Reading a minibinder interface on a Yersiniaceae tail fiber assembly protein

The target, a tail fiber assembly protein from Yersiniaceae: MKLISLVKYTPDNPLTIPGLDINYLRDENGHDWYEAQKDFAIDTLKIAYTSDGIIRQCSTDISALWPENMSVDEIARPEAPEASLNDGSWSFDGVNLTQTPTDYVAQSTAKKAELIADATLNIDPLQDAVDLEMATDEEAALLVSWKKYRVLLSRVDTGTAPDITWPPLPE

The starting binder, 72 residues long: SLPPAPEEPGSAYLGRRPDGSVVLRFFVYREDFRSDFARDAVRIERVGDRLRVEVVAPDPPEMLRRLRIRPR

Modelled complex:
């Protein structure tokens, strides 16, 4: 079963439940989403994808989809876990699944920036304590450890992702 | 976690489960959660100040009866 471009619509005789607004979807050929669900096979993987082909929802249970502004198809169960298809890395062209490679360099660059920012959050109060002559010996030693960690982070080459050795967190 | 639902509180939709039963899924503010929803809910998930709720029944007439709602 295949449904293309499901959009919100108002049926002729909508159900009324006080306090709730029942939403309905219809495909480009006029098939109602709730009624069409009975026409999907039980043991297939159901996918919902946006007009760009990116899979946004997947389940073996058709009732688990809410494919507003999406298309729906069903495929023989893949070897991969069903949850992995809806992580934004999978595309469907109406016949074939294709996975876009993860951008490890961009991911690692973001991680490096986050770790440097976190290190700075730990350094700043310790540095203030040292500057005000209020630091304990333990705080002064911790400051040195955090500063060393931040220096090592700044030297990480994220262009080697995913093969990166991250410096260990200070004790 | 529960399947996707319309984000507006009070919005709901029907689904057909693999066993042939009917599910009603909806989203409400926590303070708007009624006792009849709690009685008939099979799953409730807290999302901030809101609740995602799932109610299951054998068919649409029984769904309406369980929520104390009569069809038009």

The site combines target loops, carrying Leu15 to Asn23 and Trp66, with helical residues such as Tyr34, Gln37 and Ser63. The binder's first strand pairs with the backbone of target Asp21 and Asn23 through Gly10 and Ala12, and its Arg16 reaches target Tyr34. Binder Phe26 rests on target Leu20, and binder Leu64 and Leu67 on target Ile17.

All structures and binding effects here are computed predictions rather than laboratory measurements. Each mutant is made from the template, the best binder so far, and compared with it.

Upon mutations P18Q and P60M, the complex is predicted to form about as readily. Binder Gln18 keeps proline's contact with target Asp61, adds Ile42 and hydrogen-bonds to the Thr60 backbone. Binder Met60 reaches target Leu15 and Tyr34. More contacts bring no clear gain, so the template stays.

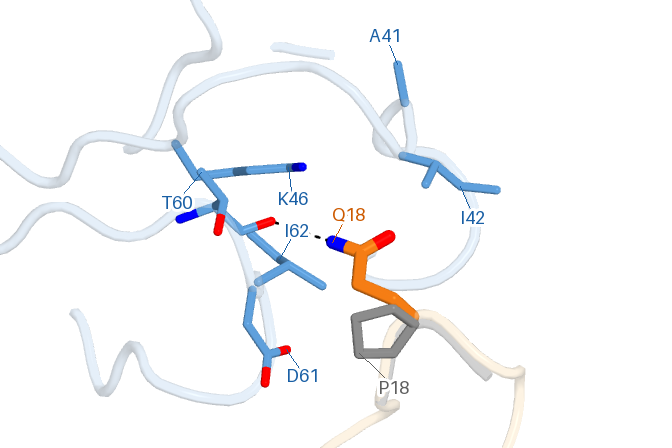
P18Q near target Ile42, Thr60 and Asp61, with the old side chain gray, the new one orange and target residues blue. Dashes in these pictures mark polar contacts in a single prediction; only those that persist from model to model count as bonds in the text.

The F26W, L67F, I69V mutant is set against the template, and its predicted binding is far inferior. It has no reliable bound arrangement to inspect. Larger rings at binder positions 26 and 67 may crowd their former partners, target Leu20 and Ile17.

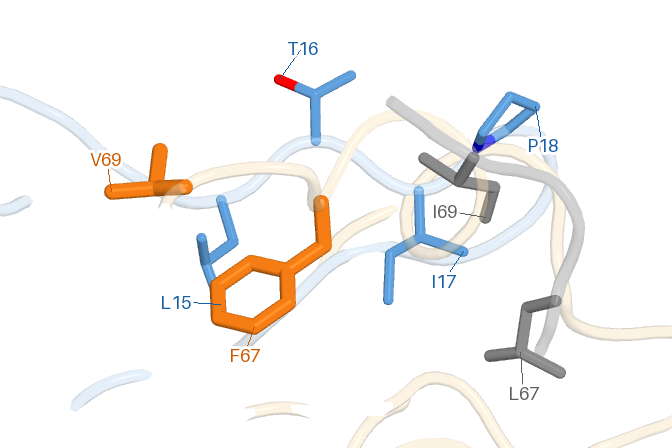
L67F and I69V laid onto the template's pose, near target Ile17 and Pro18.

Expected effect on affinity of Y13S, R34W and I69V: essentially none. Binder Ser13 still touches target Trp66, so a ring seems dispensable there. Binder Trp34 loses arginine's hydrogen bond to the target Pro18 backbone, while binder Val69 settles against target Gly19 and Leu20.

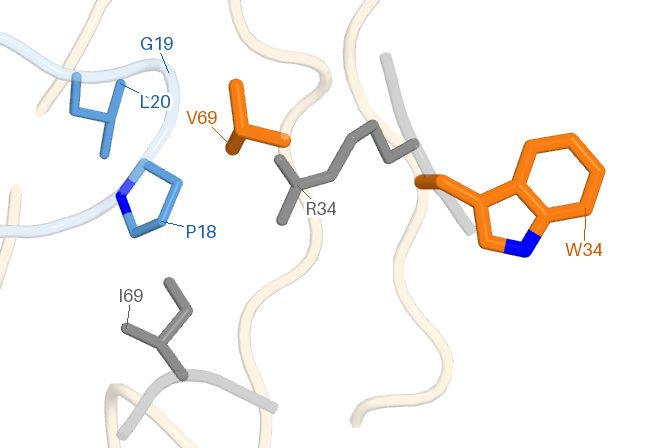
I69V and R34W near target Pro18, Gly19 and Leu20, with the old binder laid onto the new pose.

What G15I, R17M and L24T do is sharply reduce predicted binding, leaving the binder's placement uncertain. All three original residues only graze the target. Isoleucine may not fit where binder Gly15 faces target Tyr34, Gln37 and Ser63, and threonine may weaken the nonpolar surface around binder Leu24.

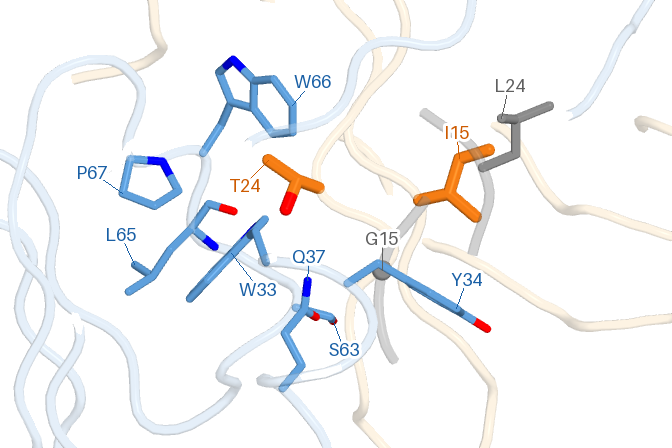
L24T and G15I laid onto the template's pose, near target Tyr34, Gln37 and Ser63.

S11E with F27N appears beneficial to predicted binding, and this mutant becomes the template. The mutated residues do not explain why: binder Glu11 sits near the like-charged target Asp21, and position 27 makes no lasting contact. Elsewhere, binder Tyr13 gains target Asn23, binder Pro60 gains target Leu15, and binder Arg16 shifts its hydrogen bond from target Tyr34's backbone to its side chain.

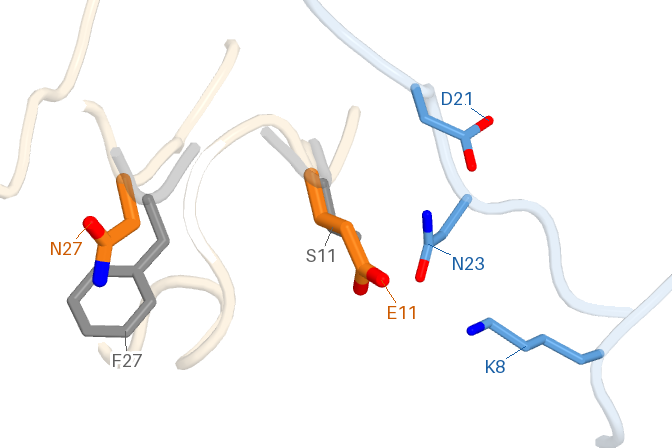
S11E and F27N, with target Lys8, Asp21 and Asn23.

G10I and I69T render the modelled binder much less sticky toward the target. Binder Ile10 keeps the backbone pairing and adds contacts with target Gly19 and Leu20. However, binder Thr69 loses the hold that Ile69 has on those same residues in the template. A polar side chain may suit this patch poorly, or bulk at position 10 may disturb it.

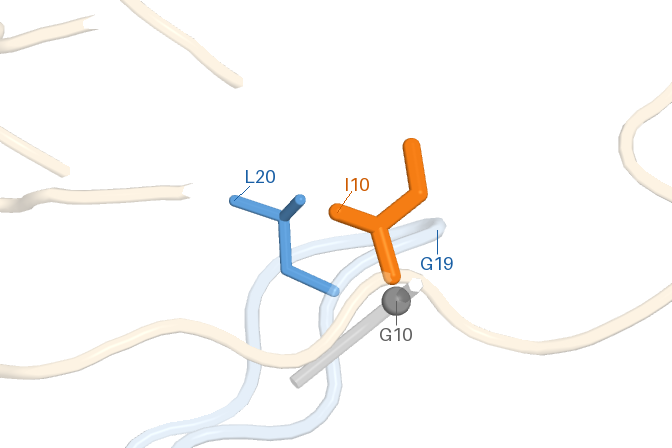
G10I near target Gly19 and Leu20, with the old binder laid onto the new pose.

Upon R16H, V22F and L24K, the complex is predicted to form far less readily, with no dependable pose. Histidine probably cannot match binder Arg16's reach across target Tyr34, Gln37 and Lys38, or its salt bridge with Glu35. Binder position 22 also grows beside target Tyr34, and position 24 brings charge toward target Ile17, Leu20 and Ile22.

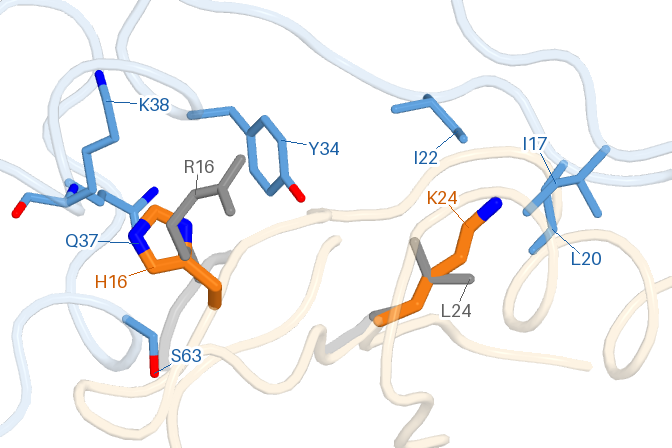
R16H and L24K laid onto the template's pose, near target Ile17, Leu20, Ile22, Tyr34 and Gln37.

Set against the template, the P18S, L24E, I69V mutant shows far inferior predicted binding and no trustworthy placement. The binder has tolerated Val69 and a polar residue at 18 before, so suspicion falls on Glu24. Like threonine and lysine there, it replaces a leucine facing hydrophobic target residues.

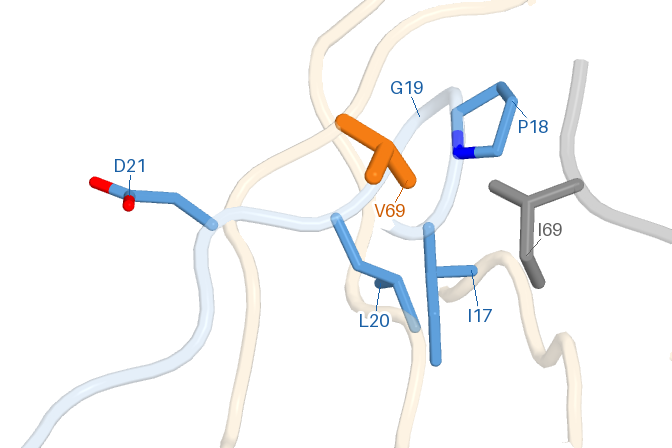
I69V laid onto the template's pose, near target Gly19 and Leu20.

Expected effect on affinity of G10F, R17K and F26L: strongly detrimental. Yet binder Lys17 gains a salt bridge with target Asp61, and binder Phe10 and Leu26 both touch target Leu20. As with Ile10, the new bulk may unsettle the strand: binder Ala12 loses target Leu20, and binder Tyr13 loses target Asn23.

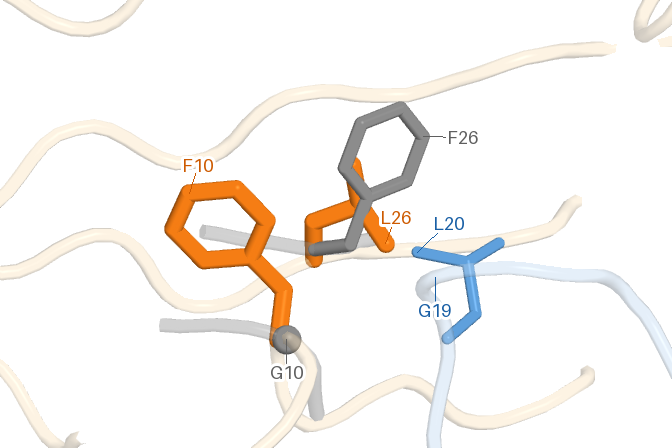
G10F and F26L beside target Gly19 and Leu20.

What A41R, P60W and I69V do is boost predicted binding, and all three enter the template. Binder Pro60 touches only target Leu15, whereas Trp60 covers Leu15, Ile17 and Ile22. Burying this hydrophobic patch under a broad ring is the likeliest explanation, since binder Arg41 makes no lasting contact and Val69 keeps isoleucine's partners. Binder Arg16 loses its salt bridge along the way.

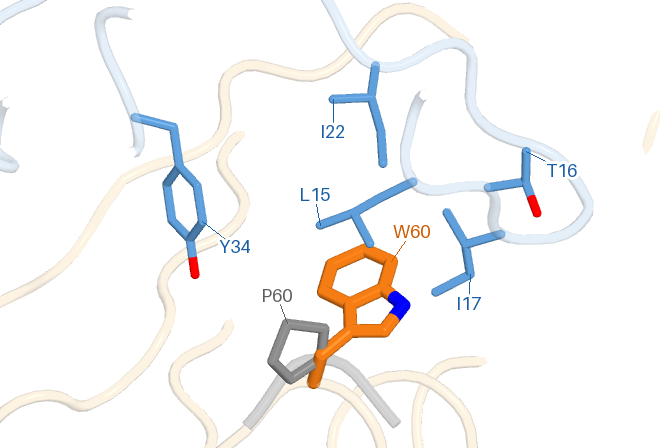
P60W near target Leu15, Ile17 and Ile22.

P3A, E11K and R17Y together appear inconsequential for predicted binding. Binder Lys11 turns a like-charge pairing with target Asp21 into a salt bridge, binder Tyr17 leans on target Ser63, and binder Ala3 keeps target Ala64. The charge pair may be too exposed to water to add much. The template keeps Glu11.

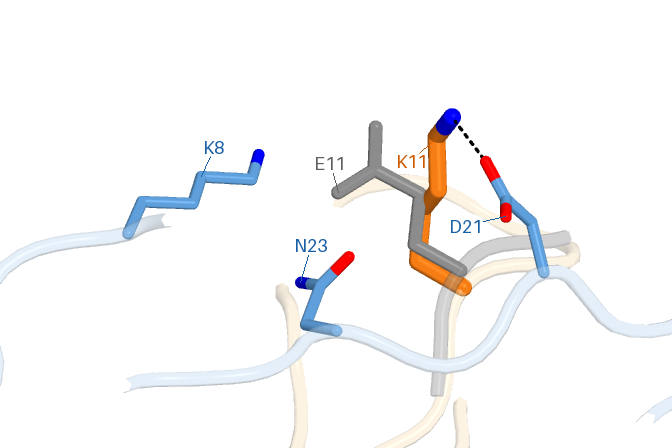
E11K with target Lys8, Asp21 and Asn23.

P4K, R25A and R70K render the modelled binder less sticky toward the target. Binder positions 4 and 70 have only glancing contacts to lose. The clearer cost is binder Arg25's hydrogen bond to the target Ser63 backbone, which an alanine side chain cannot make. Binder Arg16 also loses its hydrogen bond to target Tyr34.

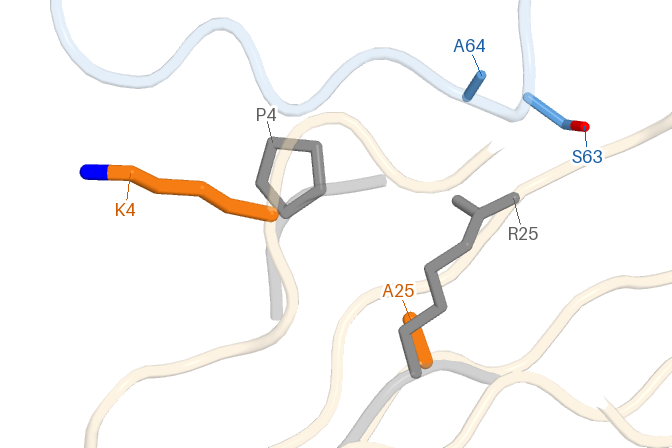
P4K and R25A near target Ser63 and Ala64.

Upon A12K, G15Q and R16D, the complex is predicted to form far less readily, and no convincing pose emerges. The binder's first strand gains long side chains in two small places, at Ala12 against target Leu20 and at Gly15. Its Arg16 also becomes short and acidic near target Glu35. Any of these could be responsible.

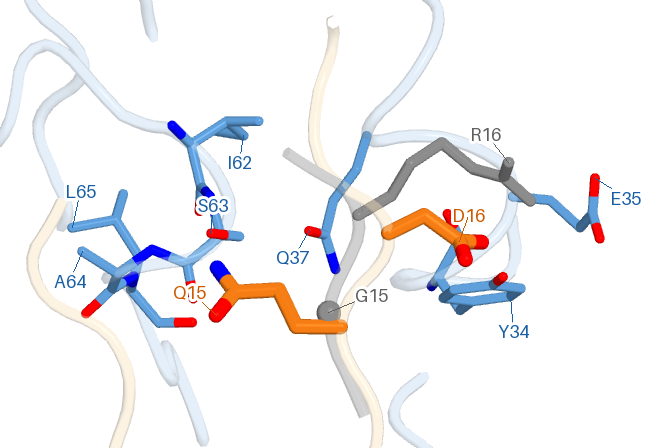
R16D and G15Q laid onto the template's pose, near target Tyr34, Glu35, Gln37 and Ser63.

When the P4A, P18W mutant is set against the template, predicted binding is about equal. Binder Ala4 nestles against target Ala64 and Leu65, while binder Trp18 simply inherits proline's contact with target Ile42. Extra bulk seems to find little more to cover here.

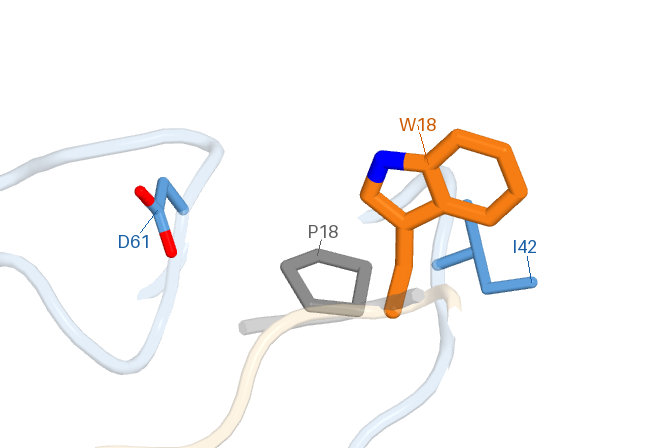
P18W near target Ile42 and Asp61.

Expected effect on affinity of F37A and V42L: detrimental. Neither binder position steadily touches the target, so the effect is presumably indirect, perhaps through the binder's own packing. Binder Trp60 loses target Ile22, and binder Val69 slips off target Gly19 and Leu20.

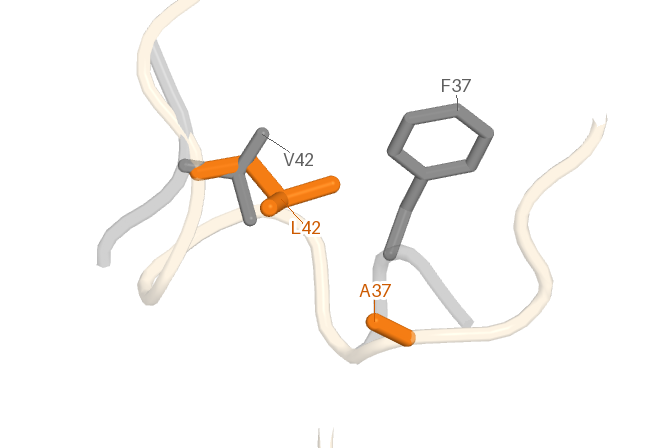
F37A and V42L, with no target residue close enough to draw.

What Y13W, L14F and R16Q do is reduce predicted binding. The larger rings add contacts: binder Trp13 hydrogen-bonds to target Asn23, and binder Phe14 reaches target Leu15 and Tyr24. But binder Gln16 retains none of arginine's grip on target Tyr34, Gln37 and Lys38, and binder Trp60 loses target Ile22. These losses probably outweigh the gains.

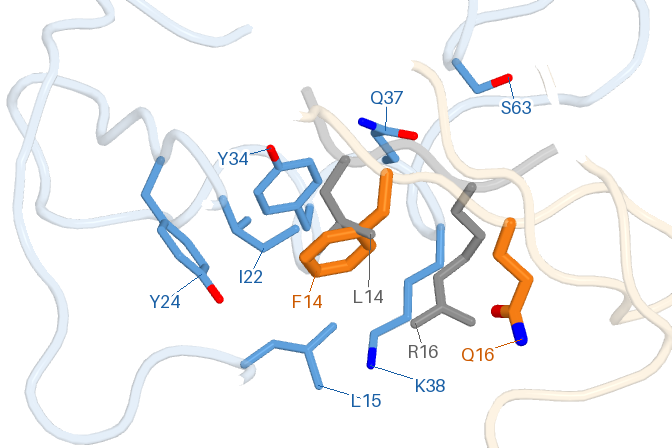
L14F and R16Q near target Leu15, Tyr24, Tyr34, Gln37 and Lys38.

R39E with V42L appears inconsequential for predicted binding, and the template stays. Neither binder position makes lasting target contact, before or after. Because V42L is tolerated here, F37A is the likelier source of that earlier pair's loss.

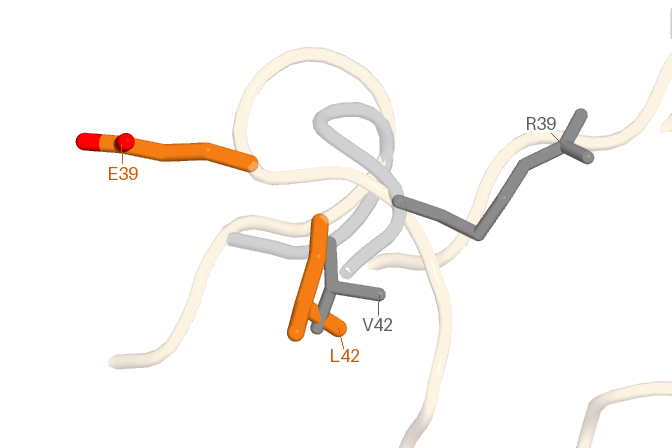
R39E and V42L, with the old binder laid onto the new pose and no target residue close enough to draw.

The best design carries S11E, F27N, A41R, P60W and I69V. It is predicted to bind far better than the start, through a confidently modelled interface.

Its sequence: SLPPAPEEPGEAYLGRRPDGSVVLRFNVYREDFRSDFARDRVRIERVGDRLRVEVVAPDWPEMLRRLRVRPR

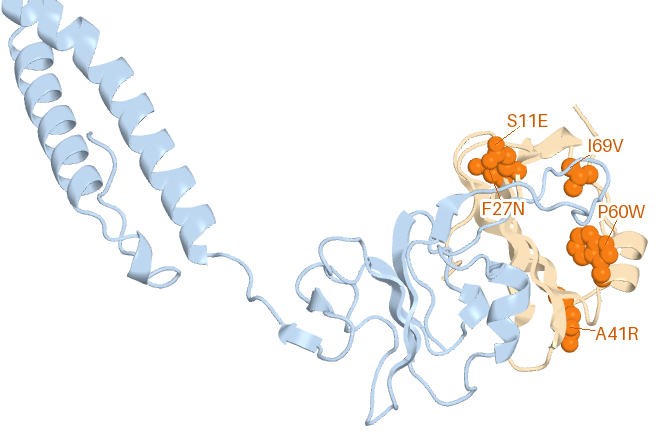
The final complex, target pale blue and binder pale orange, with side chains that differ from the start as orange spheres.

The predictions favor a binder strand that pairs with the backbone of target Asp21 and Asn23 and stays small at Gly10, Ala12 and Gly15. They favor hydrophobic cover for target Leu15, Ile17, Leu20 and Ile22, supplied by a broad ring at binder 60, Leu14, Phe26, Leu64, Leu67 and valine or isoleucine at 69. They also favor long arginines at binder 16, against target Tyr34, Gln37 and Lys38, and at 25, reaching the target Ser63 backbone. Binder positions 11 and 18 seem permissive.

They disfavor bulk at the strand's small positions, polar residues at binder 24 or 69, shortening either arginine, and removing binder Phe37's ring. Since every mutant combines mutations, these assignments remain inferences, and added contacts or salt bridges do not by themselves ensure better predicted binding.